# Designing a nanobody against a putative kinase from Actinomycetes

The target is a putative kinase from Actinomycetes, and the sequence may be one domain of it: MTRLLITRGLPASGKTTFARTLQPHVVRVNRDDLRRMLHGRRLYTDRAEAEVSLAQRAAVDALLGRGVSVIVDDTNLRDDAVRRWAATAARHGAGFEVHDFTDVPLEECIRRDAGRDEDDRVGADGIRRMHALYLAGPADGPGV

The starting nanobody, with residues numbered sequentially along the chain: EVQLVESGGGLVQAGGSLRLSCVASGITLSGDILAWYRQPPGNERDWVATINGDTIGYADSVKGRFTVSRDNAKNTLYLQMNSLEPEDTATYYCWDFPEFIWGQGTLVTVSS

Computed backbone of the complex, before any changes:
Amino acid sequence: MTRLLITRGLPASGKTTFARTLQPHVVRVNRDDLRRMLHGRRLYTDRAEAEVSLAQRAAVDALLGRGVSVIVDDTNLRDDAVRRWAATAARHGAGFEVHDFTDVPLEECIRRDAGRDEDDRVGADGIRRMHALYLAGPADGPGV
Amino acid sequence: EVQLVESGGGLVQAGGSLRLSCVASGITLSGDILAWYRQPPGNERDWVATINGDTIGYADSVKGRFTVSRDNAKNTLYLQMNSLEPEDTATYYCWDFPEFIWGQGTLVTVSS
């Protein structure tokens, strides 16, 4: 059965390390790699991000449509990310699974990120901002 | 019927060691991607280790202390856990792809 897997978590939480252990049997699609591939660098303008999203959706849809299992290796922290990918899996009759890294402590993610190569580094302020925006609320219940 | 059954958990002092086993029935594990996860009390499941053919990967928090391996003749996945810390306290699960099967888990408690 074809599967769509996604990771969910802060930068440097271990998502890419996990995703790479599944290759080549599970094809990896990652927004940072697409940013660099499509535009030569990570631009983050609205137009550039729309082009990345278009390419990402097209690749995932085409691969799932051919019976290829895919992992979307991204933060996937926005409220609708899990829902949108679940809908994509459903359109193709694919199984869907979330591999969640949000329990890796914030300070651990910051520490690991500081040890990254500069080209991959996000920085403490950015990681704290993501945590505050998506993870800090009491709305998350105990375990799921 | 397809099952994964974890065993080998228990209470251990900090600095100690345990070896977990995951025995499969109803499927052959060779050729599959196998992983260990753990769920600390009140938290999400965290990835621990993956074995995929010759590729082995570990979460940063366990590198150098844990070793994943398998014995195809016994249809069994192993996790050797050394230098255990209280933060390793969790229910440990094995996972199989492409079947998307989880075991029932085995509890590891590390006391200080």

Every structure and every change in binding described here is computed; none has been measured.

## CDR2 and CDR3 against the target

What happens when G57A in CDR2 is combined with W95G in CDR3?

Prediction: the pair ranks worse than the baseline, which stays as it was. In the baseline, the binder's W95 packs against the target's L22 and H-bonds to E97, while G57 only brushes T21. The model of the variant is too uncertain to show new contacts. A plausible reason is that glycine has no side chain to replace tryptophan's large aromatic surface, though G57A may also contribute.

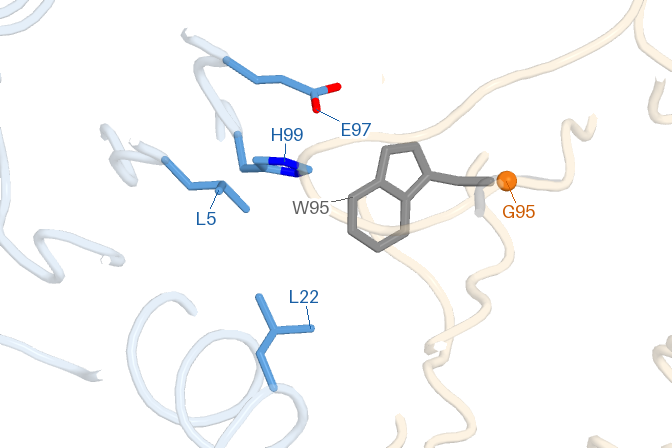
W95G laid onto the earlier design's pose, with the old side chain in gray, the new residue in orange and the target's L5, L22, E97 and H99 in blue. The close-ups each come from a single predicted structure, whose polar contacts are dashed; the text goes by what most predictions agree on, which may be fewer bonds.

What does G57R do in CDR2, as a single substitution?

Prediction: it is harmful, and the baseline is kept. G57 has only a slight contact with the target's T21, so little direct contact is at stake. The variant's placement on the target is not reliable enough to read. Arginine is long and charged where glycine has no side chain, so crowding is a reasonable inference, but the contacts do not prove it.

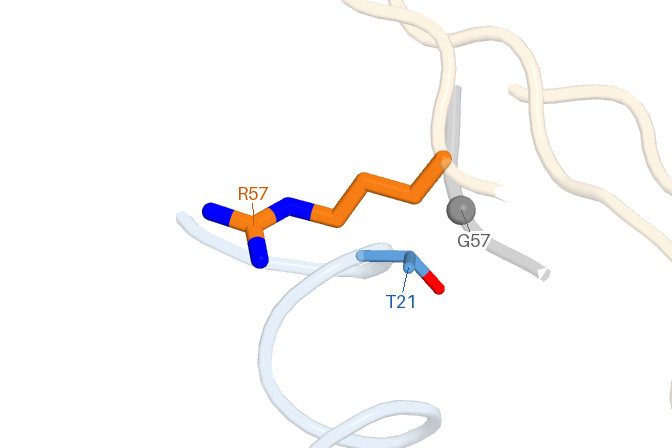
G57R beside the target's T21.

How does CDR3 respond to W95T and F97L together?

Prediction: binding is impaired, and the baseline does not move. Before the step, W95 packs on the target's L22 and H-bonds to E97, and F97 packs on V26 in a nearby loop. No trustworthy set of replacement contacts emerges. Both substitutions remove an aromatic ring, which may weaken the packing, but the step cannot say which one matters more.

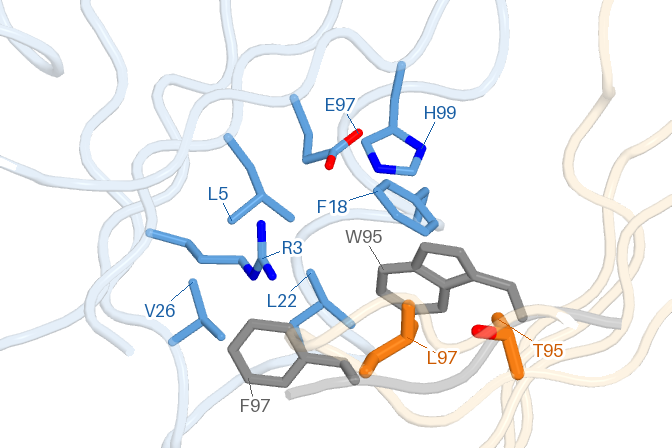
F97L and W95T near the target's L5, L22, V26 and E97.

Can N52W in CDR2 work alongside E99Y in CDR3?

Prediction: this combination ranks worse, so the baseline carries on. N52's side chain H-bonds to the backbone of the target's T21 and Q23, whereas E99 makes only a light contact with R3. The modelled complex is not dependable after the change. Tryptophan is much bulkier than asparagine and less suited to H-bonding with a backbone, which may explain the loss, although E99Y is not ruled out.

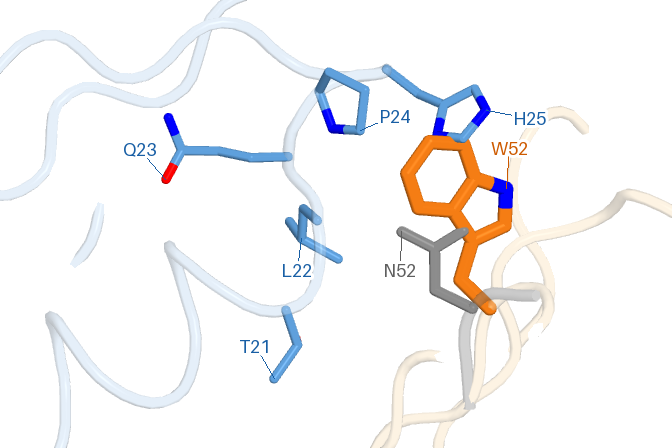
N52W laid onto the earlier design's pose, near the target's T21, L22, Q23 and H25.

## The CDR3 tip beside R3

What does P98L do at the tip of CDR3?

Prediction: it is advantageous, and P98L joins the baseline. P98 has no steady contact with the target, while L98 makes a backbone H-bond to R3 on an edge strand. Next to it, F97 also gains a backbone H-bond to R3 and packs on L5, and F100 adds packing on G95. W95 gives up its packing on L22. Proline's ring restricts the backbone, so leucine may let the loop settle more closely against the strand.

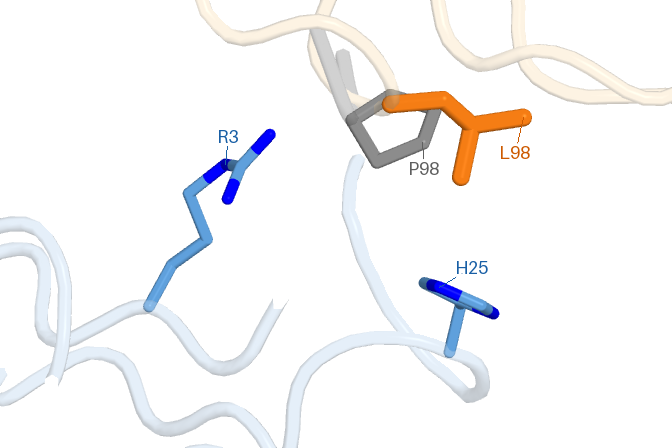
P98L near the target's R3 and H25.

How do Y58N in CDR2 and F100L in CDR3 fare as a pair?

Prediction: the pair improves binding, and both substitutions are carried forward. Residue 58 has a slight contact with the target's T17 before and after. At position 100, phenylalanine packs on R3, L5, G95, F96 and E97; leucine keeps R3, G95 and E97. Meanwhile W95 gains packing on L5 and F97 on S69, though F97 loses its backbone H-bond to R3. Leucine's smaller nonpolar side chain may fit more easily here, but the gain belongs to the pair.

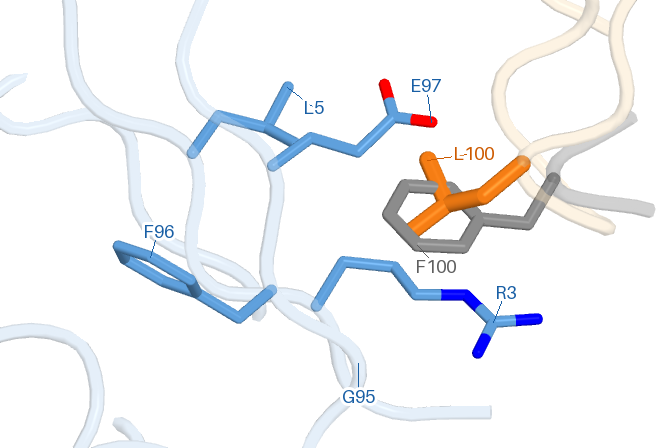
F100L among the target's R3, L5, G95, F96 and E97.

## CDR2 at T21, CDR3 at the strands

Can CDR2 take T50Q and N52W at once?

Prediction: the combination is far more damaging than neutral, a large loss, and the baseline remains. T50 H-bonds to and packs on the target's T21, while N52 H-bonds to the backbone of T21, L22 and Q23. The variant gives no dependable view of what replaces these contacts. Both new side chains are larger, so crowding against the helix end is a likely cause, with the blame unassigned between them.

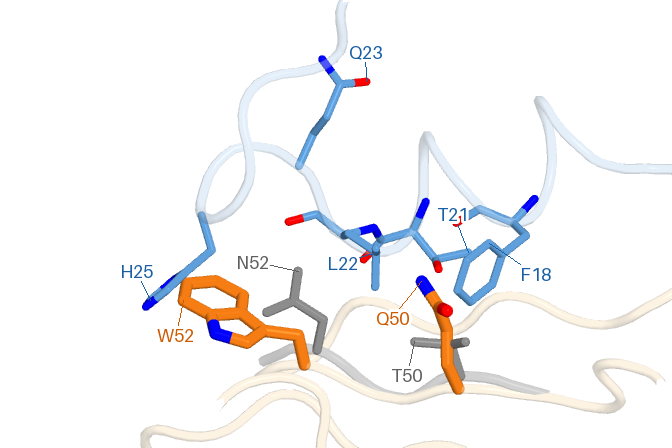
N52W and T50Q laid onto the earlier design's pose, near the target's T21, L22 and Q23.

What do L98T and E99Y do side by side in CDR3?

Prediction: the pair ranks better, and both substitutions enter the baseline. T98 keeps the backbone H-bond to the target's R3 that L98 made, and residue 99 still touches R3 only lightly. F97 loses its packing on S69. These contacts do not explain the gain. They do show that the link at position 98 can survive a change of side chain, as expected for a backbone H-bond.

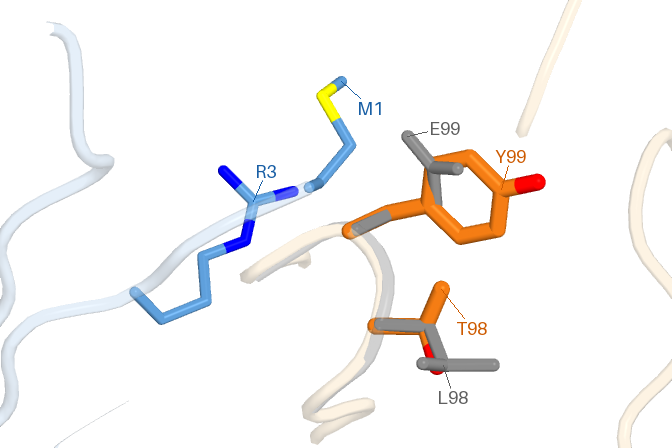
L98T and E99Y near the target's M1 and R3.

What if CDR3 receives two charges, F97K and L100D?

Prediction: a large loss in binding, and the baseline holds. F97 packs on the target's R3, L5 and V26, and L100 packs on R3, G95 and E97. The new complex cannot be modelled with confidence. Charged side chains are poor substitutes for nonpolar packing, which probably hurts here, but the two effects are not separated.

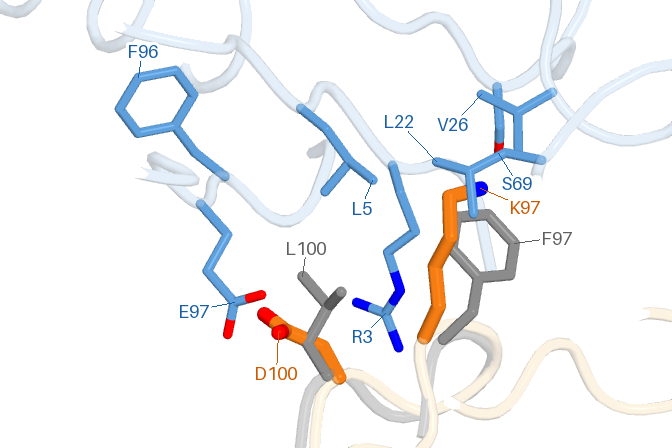
F97K and L100D laid onto the earlier design's pose, among the target's R3, L5, V26 and E97.

How does T50S in CDR2 combine with L100K in CDR3?

Prediction: the two together rank far worse, leaving the baseline as it was. T50 both packs on and H-bonds to the target's T21, and L100 packs on R3, G95 and E97. No clear bound arrangement follows. Lysine brings a positive charge near R3 in place of a nonpolar side chain, a likely problem; the share owed to the smaller serine is unknown.

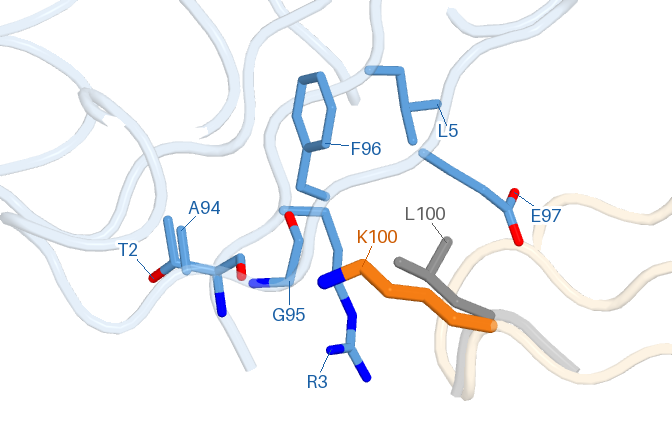
L100K laid onto the earlier design's pose, near the target's R3, G95 and E97.

Can isoleucine stand in for phenylalanine in CDR3, as F97I?

Prediction: this is strongly harmful, and the baseline keeps F97. That phenylalanine packs on the target's R3, L5 and V26, and the variant offers no reliable picture of what isoleucine does instead. Because this substitution is made alone, the loss is its own. Isoleucine is nonpolar too but lacks the aromatic ring, which suggests that greasiness alone is not enough.

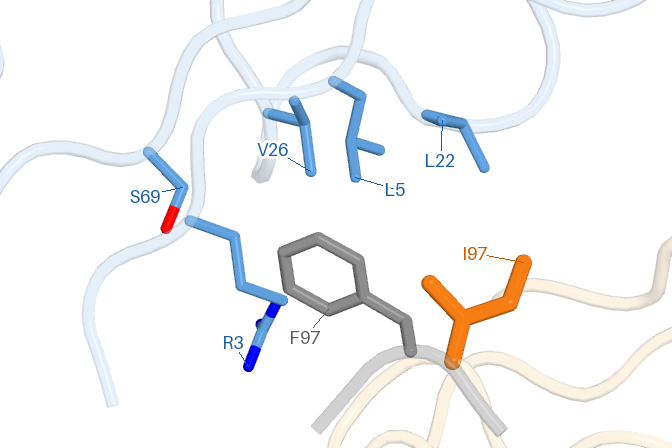
F97I near the target's R3, L5, L22 and V26.

What follows from T50Y in CDR2 with L100N in CDR3?

Prediction: binding is badly impaired, and neither substitution is kept. The baseline has T50 packed on and H-bonded to the target's T21, with L100 packed on R3, G95 and E97. The variant's pose is left unresolved. Tyrosine is much larger than threonine, and asparagine is polar where leucine is not; either mismatch could contribute.

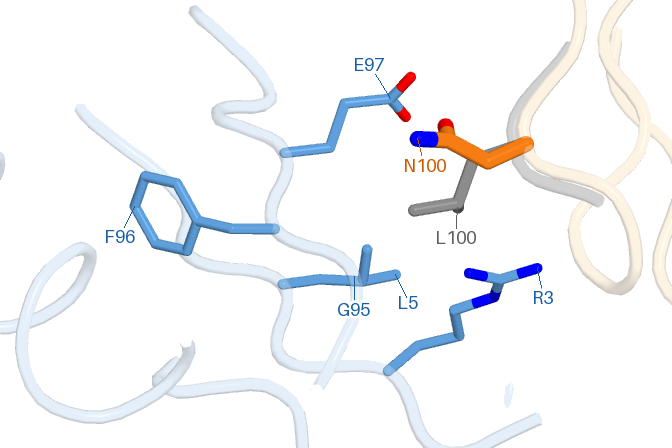
L100N laid onto the earlier design's pose, near the target's R3, G95 and E97.

## W95, T50 and their neighbors

How do W95R and L100W behave together in CDR3?

Prediction: the pair ranks worse, and the baseline is unchanged. W95 packs on the target's L5 and H99 and H-bonds to E97; R95 forms a salt bridge with E97 but sits near the like-charged R3. W100 packs on R3, L5 and V26 and H-bonds to the backbone of M1. F97 shifts to pack on F18 and L22 as well, while N43 and E44 lose their contacts with D103. The new contacts may not repay the charge clash and the lost framework contacts.

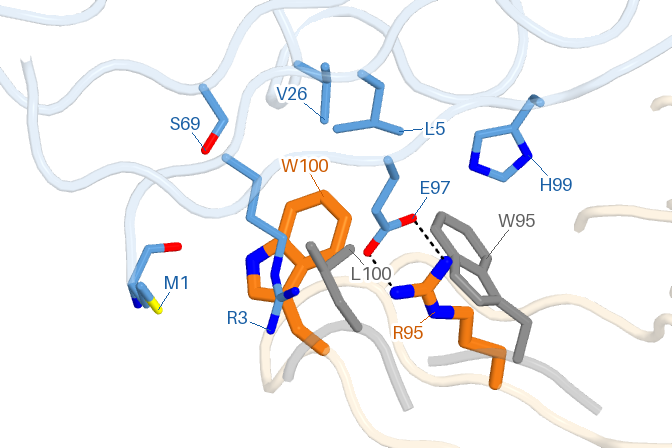
L100W and W95R among the target's M1, R3, L5, V26 and E97.

What does T50H do on its own in CDR2?

Prediction: it is highly damaging, and T50 stays in the baseline. Threonine packs on the target's T21 and H-bonds to it; with histidine, the model no longer settles on a credible complex. Here the loss can be assigned to position 50 alone. Histidine's larger ring may not fit in threonine's place.

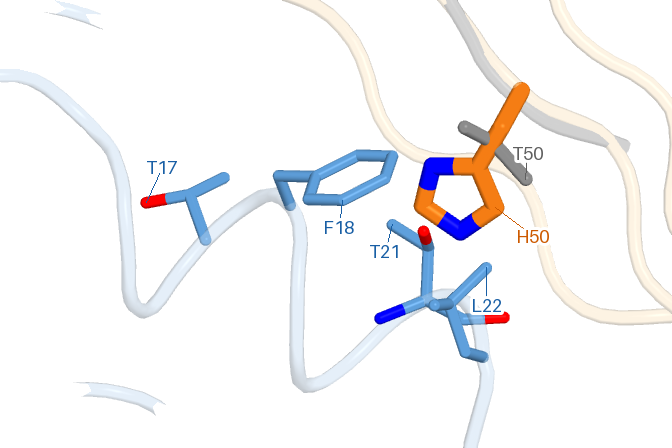
T50H laid onto the earlier design's pose, near the target's T17, F18, T21 and L22.

Does Y99D matter in CDR3?

Prediction: it is tolerated, ranking about level with the baseline, which is left as it was. Y99 and D99 each make only a light contact with the target's R3. Aspartate's negative charge could in principle suit R3, but so slight a contact probably gives it little influence.

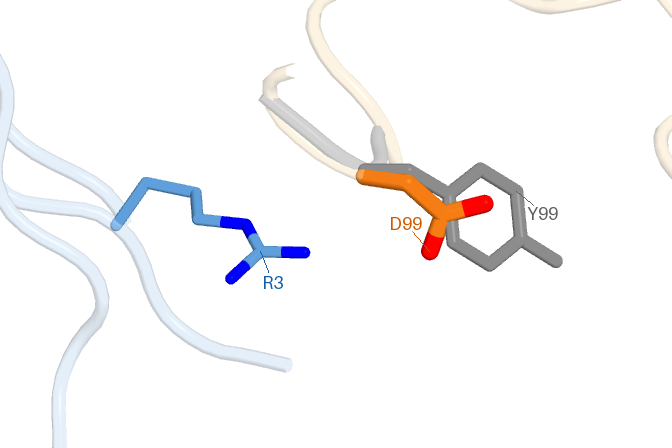
Y99D near the target's R3.

How does the smaller L100V compare in CDR3?

Prediction: a large loss, so the baseline retains L100. Valine still packs on the target's R3 and E97 but no longer on G95, and the binder's W102 loses its H-bond to E97. As a lone substitution, it ties the loss to position 100. Valine is nonpolar but smaller than leucine, so it may fill the site less well.

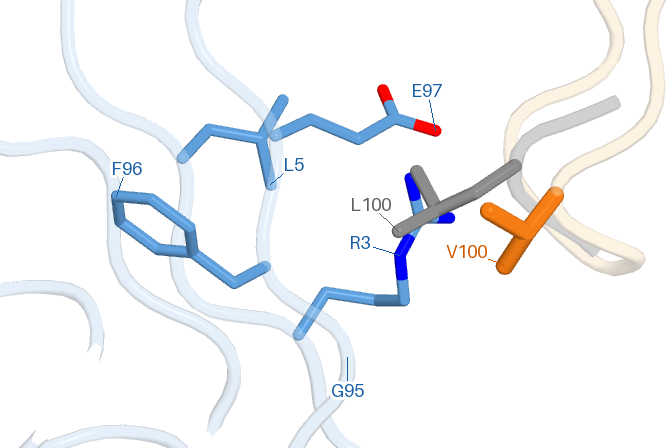
L100V among the target's R3, L5, G95 and E97.

What if both CDR3 aromatics become tyrosine, as W95Y and F97Y?

Prediction: the double substitution is severely harmful, and the baseline stands. W95 packs on the target's L5 and H99 and H-bonds to E97, while F97 packs on R3, L5 and V26. The variant's contacts cannot be read with confidence. Tyrosine is smaller than tryptophan and more polar than phenylalanine, so an aromatic ring alone may not suffice, though the step does not separate the two positions.

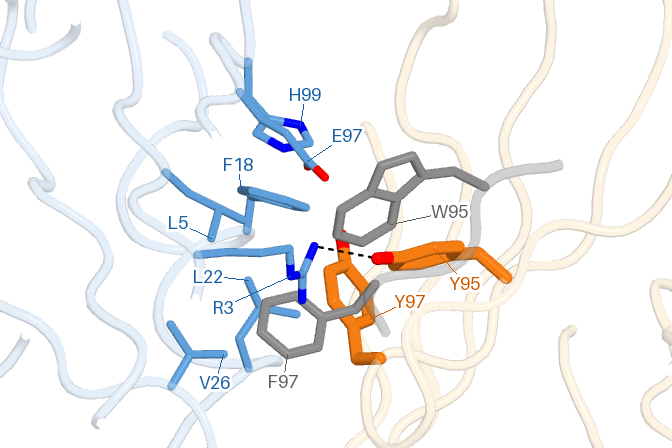
F97Y and W95Y near the target's R3, L5, V26, E97 and H99.

The overall best carries Y58N, P98T, E99Y and F100L relative to the start and is predicted to bind far better: EVQLVESGGGLVQAGGSLRLSCVASGITLSGDILAWYRQPPGNERDWVATINGDTIGNADSVKGRFTVSRDNAKNTLYLQMNSLEPEDTATYYCWDFTYLIWGQGTLVTVSS

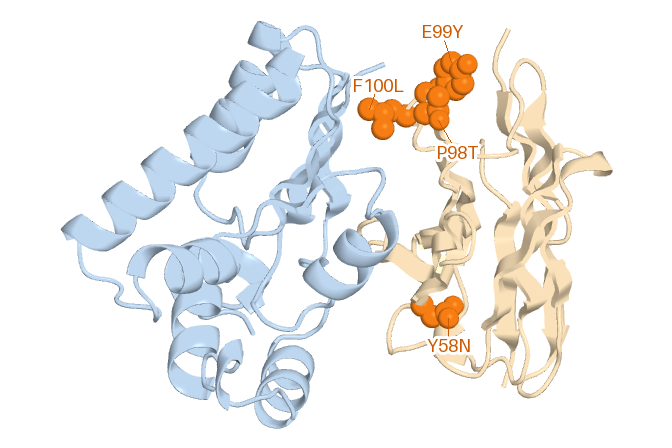
The whole final complex, with the target in pale blue, the binder in pale orange and the side chains that differ from the start as orange spheres.

## What this target wants from a binder

The predictions favor a CDR3 that lays nonpolar surface along the target's R3, L5 and G95. Position 97 favors phenylalanine: isoleucine alone ranks far worse, and leucine, lysine and tyrosine fail in combinations. Position 100 favors leucine. Valine alone is strongly harmful, and charged or polar replacements fare badly alongside other changes. Position 95 appears to favor tryptophan, which reaches L5, H99 and E97, but every test there includes a second substitution.

At position 98, the predictions favor a residue other than proline that keeps the backbone H-bond to R3. Position 99 looks permissive, since tyrosine and aspartate rank about the same.

In CDR2, position 50 favors a compact threonine that can pack on and H-bond to T21; histidine alone is very damaging. Asparagine at 52 suits the backbone of T21, L22 and Q23, and tryptophan there appears only in losing pairs. Arginine at 57 is best avoided.

The framework adds Y37 at H99, W47 around F18 and T21, and a salt bridge from D60 to R112. These were never varied, so their importance is inferred from contacts alone. E44 and D46 sit near the target's acidic D100 and D103, so further negative charge there looks unwise, though that too is untested.